# A Minibinder for the Dinitrogenase Iron-Molybdenum Cofactor Biosynthesis Domain-Containing Protein of a Desulfurococcaceae Archaeon

Target, dinitrogenase iron-molybdenum cofactor biosynthesis domain-containing protein: MFKLNCLHKPKLLEVRELLRIVFPVNEFRGLQSLIDGEFKNARYLVLVELLEDGSVGELSYVEVEDYESPASLVRRKNGGIVICDSIDDFSRAYLLVLGVEVIQGFRGTVKEGLEKYLKGELTPPYPETLQEDGV

Starting minibinder, 94 residues: QRKLVFRFGGEDLVSEENSDDSRSFSLEGETVTVPKSVIEEPDFEDKLSSKFNEKAKELGASADDKFDKAFIFLRVLAELGGDEKSFAAILRSR

Backbone model:
């Protein structure tokens, strides 16, 4: 419990993190990690911090243990947004309970997902149906 | 204060954080408020999952009726949050 507190406090940060973005992946390859598949089956969560000035901060990762759901791990790591490919209804609802935004329907690398998010090109998906007013 | 809108089973379940850090969940005009202390309990996910599955089975909800799933989820939140009055209102809205 205590071994990480005082020795790991940021020393040089002028801007505090505003948001932690979470990407579920099956292999950790840094920014090249692939987002593909079901959220509940993720082996790792890639964590990317956004700072108060909107810039990208630290990239890190954590392994999903067999005894803990990926959604529970998002909670423990203070994730604010999950960007994923597919997600089961219960995990999505539980993340909603935690106040975590879920953006589903994205496949690609963490780098691509992050870039699209920062450009405002990833919004919560439209209805799962294919109905669209632009017909 | 960030307002989150999640599609849950084809319905928009709206979640908002309140000034006292409790969280409110709205579906079809019905609202349930859950204290932060309840959400932060270590076993909350397990209780939520267990109760949801129990209620879904008890009410005969089909996997294809996504509105029933969202409604059952809201009902479970009301029960875990200790607000049985909201539970009755949720049933009436059906």
């Amino acid at each position: 419990m205590f071994k990480l507190n005082c020795l790991h406090k940021p020393k040089l940060l002028e801007v505090r993190e505003l948001l932690r973005i979470v990407f579920p992946v099956n292999e950790f390859r840094g920014l090249q990690s692939l987002i593909d598949g079901e959220f509940k089956n993720a082996r790792y969560l890639v964590l990317v911090e956004l700072l108060e000035d909107g810039s990208v901060g630290e990239l890190s990762y954590v392994e999903v243990e067999d005894y803990e759901s990926p959604a529970s791990l998002v909670r423990r790591k203070n994730g604010g947004i999950v960007i994923c490919d597919s997600i089961d209804d219960f995990s999505r609802a539980y993340l909603l309970v935690l106040g975590v935004e879920v953006i589903q329907g994205f496949r690609g690398t963490v780098k691509e997902g992050l870039e699209k998010y920062l450009k405002g090109e990833l919004t919560p998906p439209y209805p799962e149906t294919l109905q669209e007013d632009g017909v | 204060q960030r307002k989150l809108v999640f599609r849950f089973g084809g319905e928009d379940l709206v979640s908002e954080e309140n000034s006292d850090d409790s969280r409110s969940f709205s579906l079809e005009g019905e609202t349930v408020t859950v204290p932060k202390s309840v959400i932060e309990e270590p076993d909350f996910e397990d209780k939520l999952s267990s109760k949801f599955n129990e209620k879904a089975k008890e009410l005969g909800a089909s996997a294809d009726d996504k509105f029933d799933k969202a409604f059952i989820f809201l009902r479970v939140l009301a029960e875990l949050g200790g607000d049985e009055k909201s539970f009755a209102a949720i049933l009436r809205s059906r």

Structures and effects alike are computed here, not measured: they are a structural model's likely but unverified predictions.

## The outer end of strand 1

If the R7K variant were made, would it lose grip on the target?

No, its grip is predicted to stay about the same as that of the starting design, which is the first running best and remains so. Arg7 sits on the binder's strand 1 and rests against the target's Pro127. Lys7 touches the same proline, although the binder as a whole settles in a somewhat shifted position. Both side chains are long, flexible and positively charged, which probably explains why the swap matters so little.

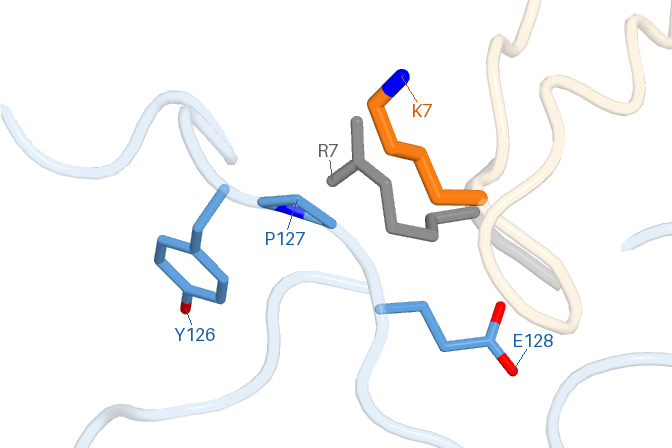
Close-up of R7K, with the old binder laid onto the new pose, the old side chain gray, the new one orange, and the target's Tyr126, Pro127 and Glu128 blue. In every panel, a dashed line is a polar contact in that particular model; the text goes by what most predictions agree on, which may be fewer bonds.

## Helix 2 and the loop before it

Is the E41M/L48V variant a stronger or weaker binder than the running best?

Weaker, and by a large margin, according to the model, so the running best is unchanged. Glu41 lies in the loop ahead of helix 2 and only grazes the target's Arg75. Leu48, on helix 2 itself, lies against the target's Phe90. With both edits in place, the model can no longer dock the binder reliably, so there are no new contacts to read. Valine is shorter than leucine and may reach Phe90 less well, while Met41 gives up a negative charge near an arginine. This trial cannot say which edit does the harm.

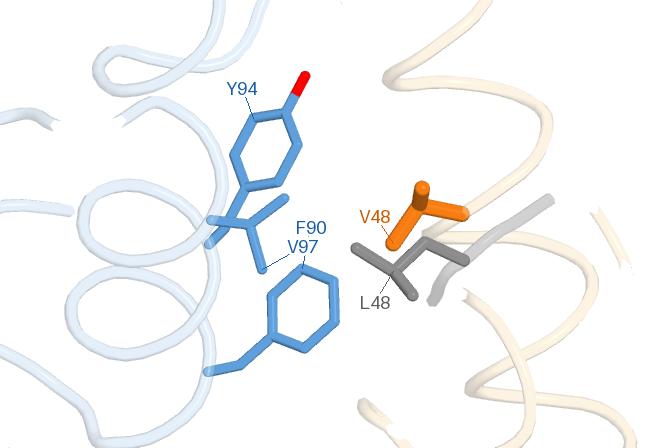
Close-up of L48V, with the target's Phe90, Tyr94 and Val97.

Should E45A go into the affinity-maturation round?

No; it is predicted to undermine binding, and the running best stays as it was. Glu45, on helix 2, does two jobs: it hydrogen-bonds to the target's Ser69 and lies against the target's Tyr94. The variant has no dependable placement on the target. Alanine's side chain is a single methyl group, too small and too nonpolar to replace that hydrogen bond, and this is the likely reason for the loss.

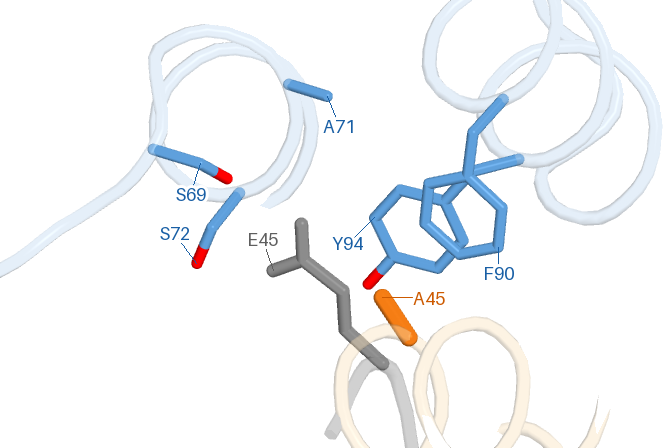
Close-up of E45A, laid onto the earlier design's pose, with the target's Ser69, Ala71, Ser72, Phe90 and Tyr94.

If the L48Q variant were made, would it lose grip on the target?

Yes, its grip is expected to loosen greatly, and the edit is not carried forward. Here position 48 changes alone. Leu48 offers the target's Phe90 a greasy surface; glutamine is of similar size but polar, and with it the model finds no trustworthy pose. The likely problem is a polar group placed against an aromatic ring that gives it no evident partner.

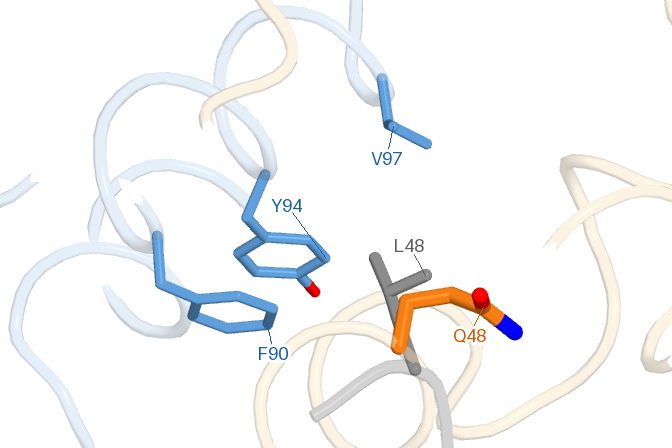
Close-up of L48Q, laid onto the earlier design's pose, with the target's Phe90, Tyr94 and Val97.

## Helix 3 and strand 3

Is the F73N variant a stronger or weaker binder than the running best?

Much weaker, the model predicts, and the running best holds. Phe73, on helix 3, nestles against the target's Ala93 and Val97. Asparagine is both smaller and polar, and the variant's position on the target becomes uncertain. It probably cannot supply the broad nonpolar surface that these two residues meet in phenylalanine.

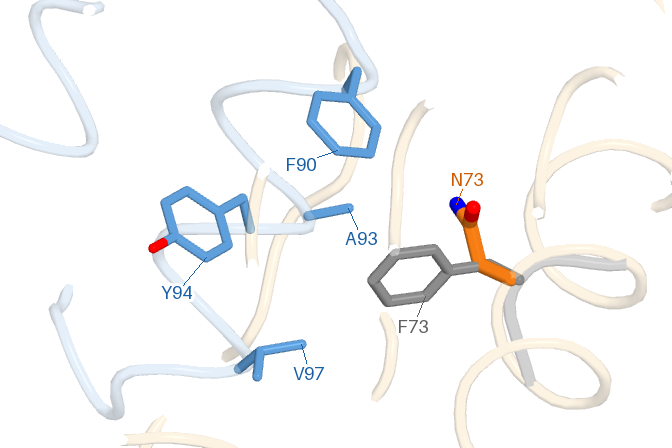
Close-up of F73N, laid onto the earlier design's pose, with the target's Phe90, Ala93, Tyr94 and Val97.

Should F25I go into the affinity-maturation round?

Yes; it is predicted to boost binding by a large margin, and the design with Ile25 becomes the running best. Residue 25 is on strand 3, where phenylalanine and isoleucine alike touch the target's Val97. Elsewhere, the binder's Phe52 now reaches the target's Phe90. Isoleucine stays nonpolar but takes up less room, which may let neighboring parts of the binder sit better. Even so, one added contact hardly accounts for so large a gain.

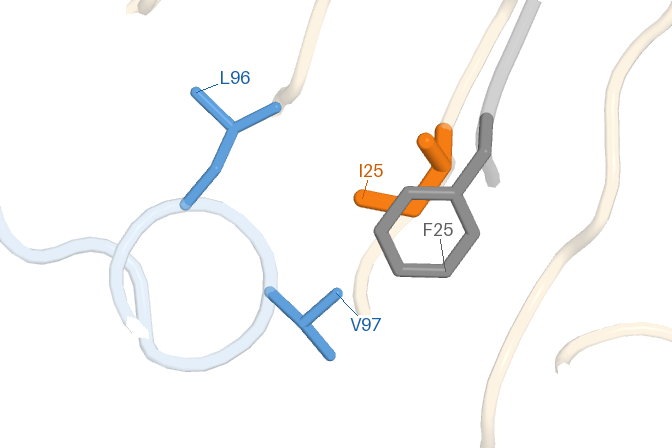
Close-up of F25I, with the target's Leu96 and Val97.

## Strand 2, helix 3 and helix 1

If the L13W/K69D variant were made, would it lose grip on the target?

Yes, its grip is predicted to loosen, and neither edit is kept. On strand 2, Trp13 still covers the target's Leu96, as Leu13 did. On helix 3, Lys69 had formed a salt bridge with the target's Asp89; Asp69 instead sets a second negative charge close by. The binder's Phe6 and Phe8 pick up the target's Val102 and Arg92, respectively. Against that, Arg2 loses its salt bridge with the target's Glu101, Leu4 leaves Val100 and Phe6 leaves Ala93. Repulsion at Asp89 is a plausible cause, but the two edits were never separated.

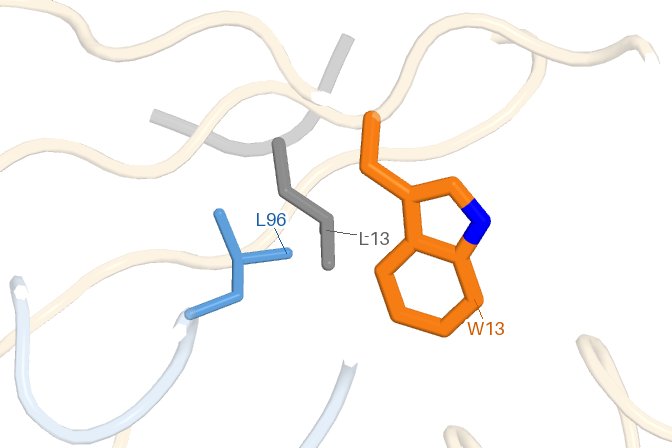
Close-up of L13W, with the target's Leu96.

Is the E40F variant a stronger or weaker binder than the running best?

Stronger, by the model's prediction, so Phe40 joins Ile25 in the running best. Glu40, on helix 1, makes only slight contact with the target's Arg75. Phe40 lies against both Arg75 and Leu98, and its neighbor Ile39 reaches Leu98 too. There is a cost: the binder's Arg23 and Phe44 let go of the target's Val97, and Phe44 also leaves Tyr94. The gain probably comes from a large nonpolar side chain covering surface that glutamate left largely unused.

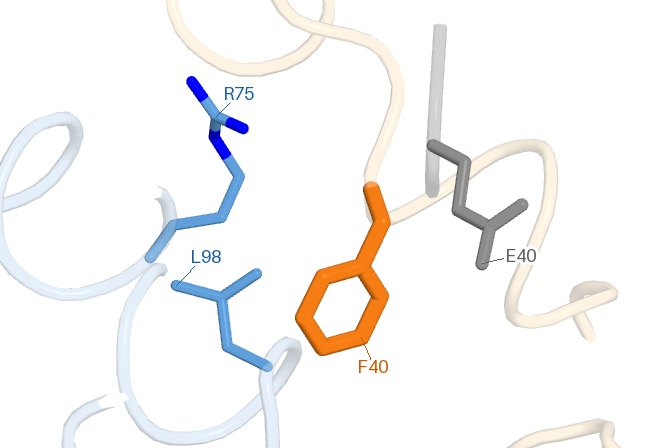
Close-up of E40F, with the target's Arg75 and Leu98.

## Helices 2 and 3, and strand 3

Should E45L/F73W go into the affinity-maturation round?

No; the pair is predicted to undermine binding badly, and the running best is retained. Before the change, Glu45 hydrogen-bonds to the target's Ser69 and touches Tyr94, while Phe73 now meets the target's Phe90 as well as Ala93 and Val97. Afterward the model cannot place the binder with any assurance. Leucine cannot make the hydrogen bond, and tryptophan may be too bulky for the space phenylalanine fills, but the trial does not divide the blame.

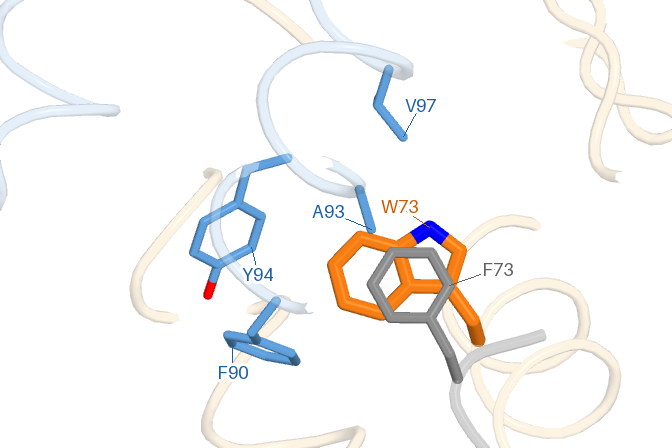
Close-up of F73W, with the target's Phe90, Ala93, Tyr94 and Val97.

If the R23I variant were made, would it lose grip on the target?

Yes, a great deal of it, the model predicts, so Arg23 stays. This strand 3 residue rests against the target's Gly99. Ile23 has only a faint contact with the target's Val97, and the binder's Ile39 drops its contact with Leu98. Isoleucine is shorter and uncharged, so it probably cannot stretch across the surface as arginine does. The few contacts lost explain only part of so steep a fall.

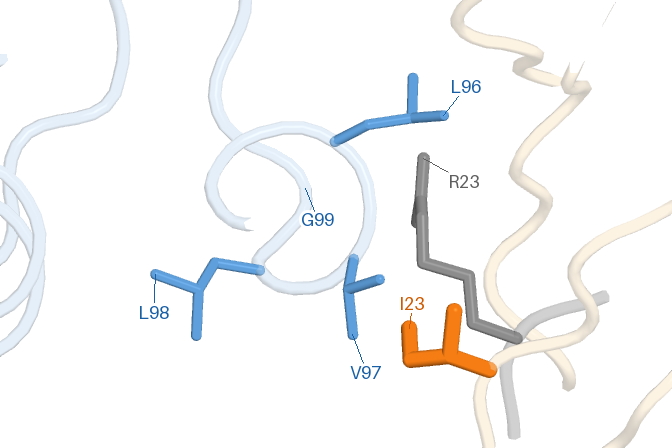
Close-up of R23I, with the target's Leu96, Val97, Leu98 and Gly99.

Is the F73Y variant a stronger or weaker binder than the running best?

Far weaker, in the model's estimate, and the edit is dropped. Tyrosine keeps the aromatic ring of Phe73 and adds one hydroxyl group, yet the model loses its confidence in where the binder sits. Since the target's Phe90, Ala93 and Val97 make a nonpolar setting here, the likeliest fault is that added polar group, which may have no room or no partner.

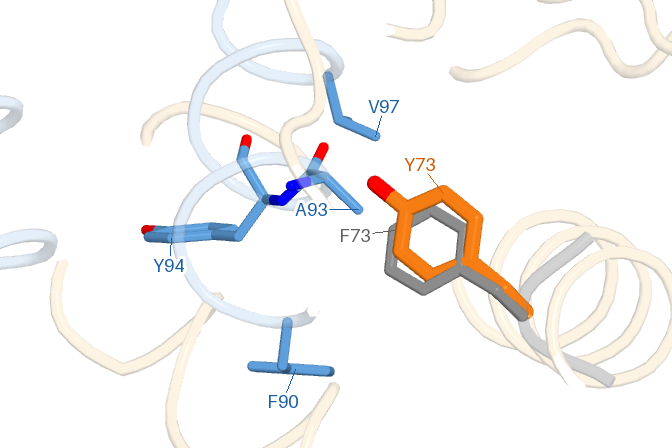
Close-up of F73Y, laid onto the earlier design's pose, with the target's Phe90, Ala93, Tyr94 and Val97.

## The loop after helix 1, and helix 1 itself

Should E41R go into the affinity-maturation round?

No; it is predicted to undermine binding, and Glu41 remains in the running best. Glu41 had a marginal contact with the target's Arg75, and Arg41 has no lasting contact with the target at all. The binder's Phe6 also gives up the target's Asp89. Replacing a negative charge with a positive one near Arg75 probably brings repulsion where there had been mild attraction.

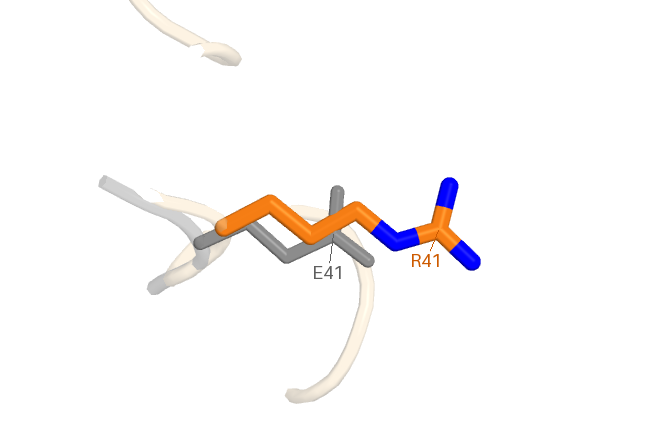
Close-up of E41R, with no target residue close enough to be drawn.

If the F40W variant were made, would it lose grip on the target?

Yes, its grip is expected to loosen severely, and Phe40 is kept. Phe40 covers the target's Arg75 and Leu98; Trp40 holds on to neither. The whole binder shifts, and on strand 1 Leu4 leaves the target's Val100 while Phe6 leaves Asp89 and Ala93. Both side chains are aromatic, so the larger size of tryptophan is the likelier difficulty.

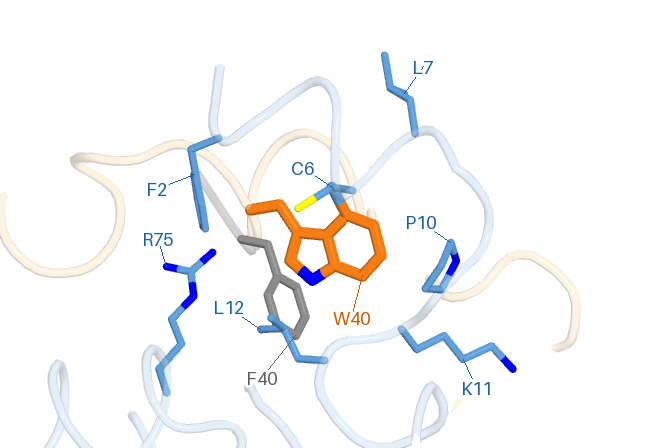
Close-up of F40W, with the old binder laid onto the new pose and the target's Phe2, Cys6, Leu7, Pro10, Lys11, Leu12 and Arg75.

## Helix 3 beside strand 1

Is the F73M variant a stronger or weaker binder than the running best?

Much weaker, on the model's prediction, so the running best does not change. Met73 still touches the target's Phe90 but loses Ala93 and Val97. The binder's Phe44 gains Tyr94, while its Lys66 loses a salt bridge with the target's Asp89. Methionine is nonpolar but has no ring, so it probably fills this space less completely than phenylalanine.

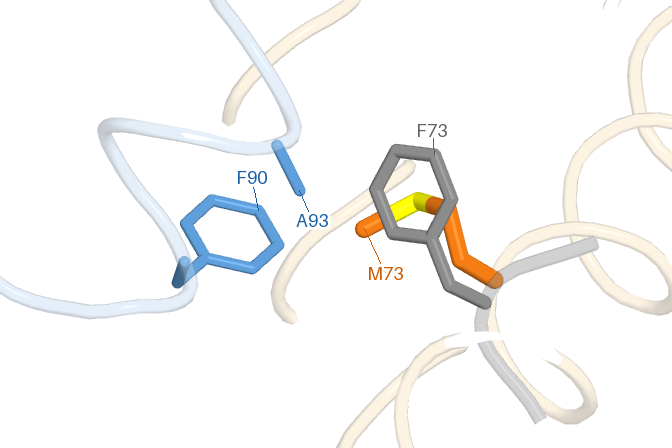
Close-up of F73M, with the old binder laid onto the new pose and the target's Phe90 and Ala93.

Should F6M/S49K go into the affinity-maturation round?

Yes; the pair is predicted to boost binding, and both edits enter the running best. On strand 1, Met6 keeps the target's Arg92, Ala93 and Leu96 but gives up Asp89. On helix 2, Lys49 touches the target's Phe90, just as Ser49 did. Elsewhere, Leu4 gains Leu96 and the side chain of Arg23 hydrogen-bonds to the backbone of Val97, while Lys66 loses its salt bridge with Asp89. Flexible methionine may adapt to its surroundings more easily than phenylalanine, but nothing here shows which edit brings the benefit.

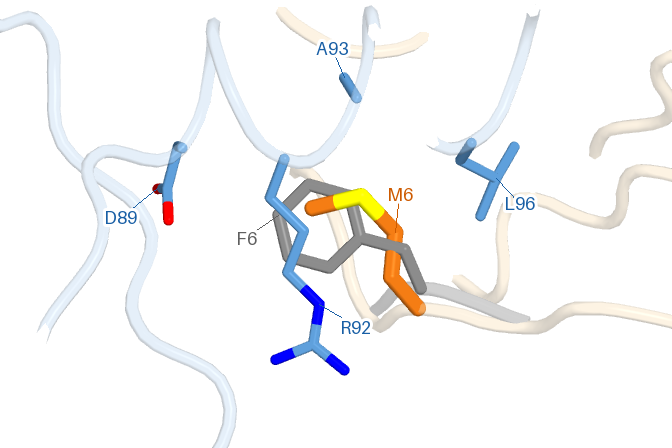
Close-up of F6M, with the old binder laid onto the new pose and the target's Asp89, Arg92, Ala93 and Leu96.

## Helix 1 and helix 4

If the F40D/A88D variant were made, would it lose grip on the target?

Yes, its grip is predicted to loosen, and the running best keeps Phe40 and Ala88. Phe40 touches the target's Arg75 and Leu98, and its backbone hydrogen-bonds to Arg75. Asp40 has only a slight contact with Arg75. The binder shifts: Arg23 gains Val97, Phe44 gains Tyr94 and the backbone of Ile39 bonds to Arg75, but Leu4 loses Leu96. Position 88, on helix 4, has no steady contact with the target before or after. Aspartate is probably too small and polar to cover Leu98, even with its charge opposite to that of Arg75, though A88D may contribute to the loss.

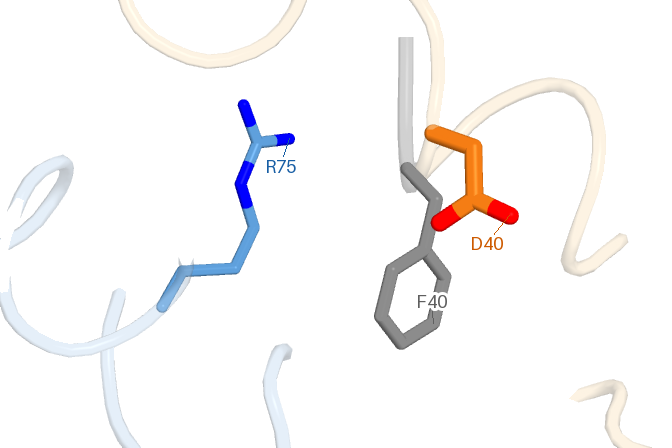
Close-up of F40D, with the old binder laid onto the new pose and the target's Arg75.

## The overall best

Which design leads once every trial is in?

It is the one carrying F25I, E40F, F6M and S49K, predicted to bind far better than the starting design.

Overall best design: QRKLVMRFGGEDLVSEENSDDSRSISLEGETVTVPKSVIFEPDFEDKLKSKFNEKAKELGASADDKFDKAFIFLRVLAELGGDEKSFAAILRSR

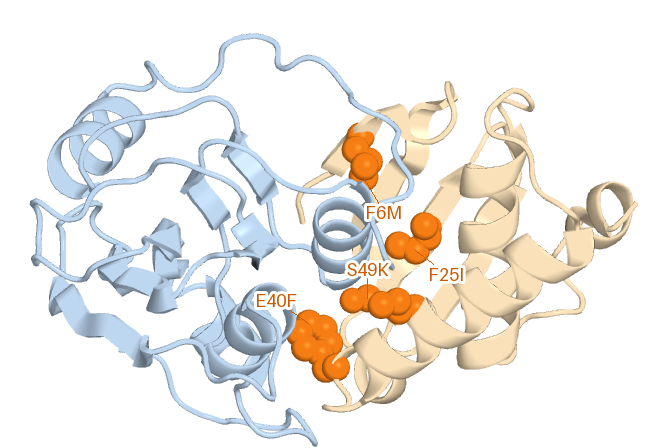
The whole final complex, with the target pale blue, the binder pale orange, and the side chains that differ from the start shown as orange spheres.

## What this target wants from a binder

Which positions carry the interface?

The predictions favor a nonpolar core facing the target's Phe90, Ala93 and Val97. Position 73 is its most exacting point: phenylalanine is favored there, while asparagine, tyrosine and methionine each cost a great deal on their own, and tryptophan fails in company with E45L. Position 48 favors leucine; glutamine alone does badly, as does valine paired with E41M. At position 25, isoleucine is strongly preferred to phenylalanine.

What belongs around that core?

At position 40, phenylalanine over Arg75 and Leu98 is favored above glutamate and tryptophan, and also above aspartate, though that was tried only alongside A88D. Position 23 favors a long, charged arginine over isoleucine. Position 45 favors glutamate, which can bond to Ser69 and touch Tyr94; alanine alone is worse. Methionine at 6 and lysine at 49 help as a pair, with their separate shares unknown. Position 7 accepts either arginine or lysine.

What is best avoided?

The predictions speak against polar groups in the core and against assuming that a larger aromatic will do the work of phenylalanine. They also advise care with charge: a positive residue at 41, near the target's Arg75, is unfavorable, and a negative one at 69, near Asp89, is suspect, though it was tried only together with L13W.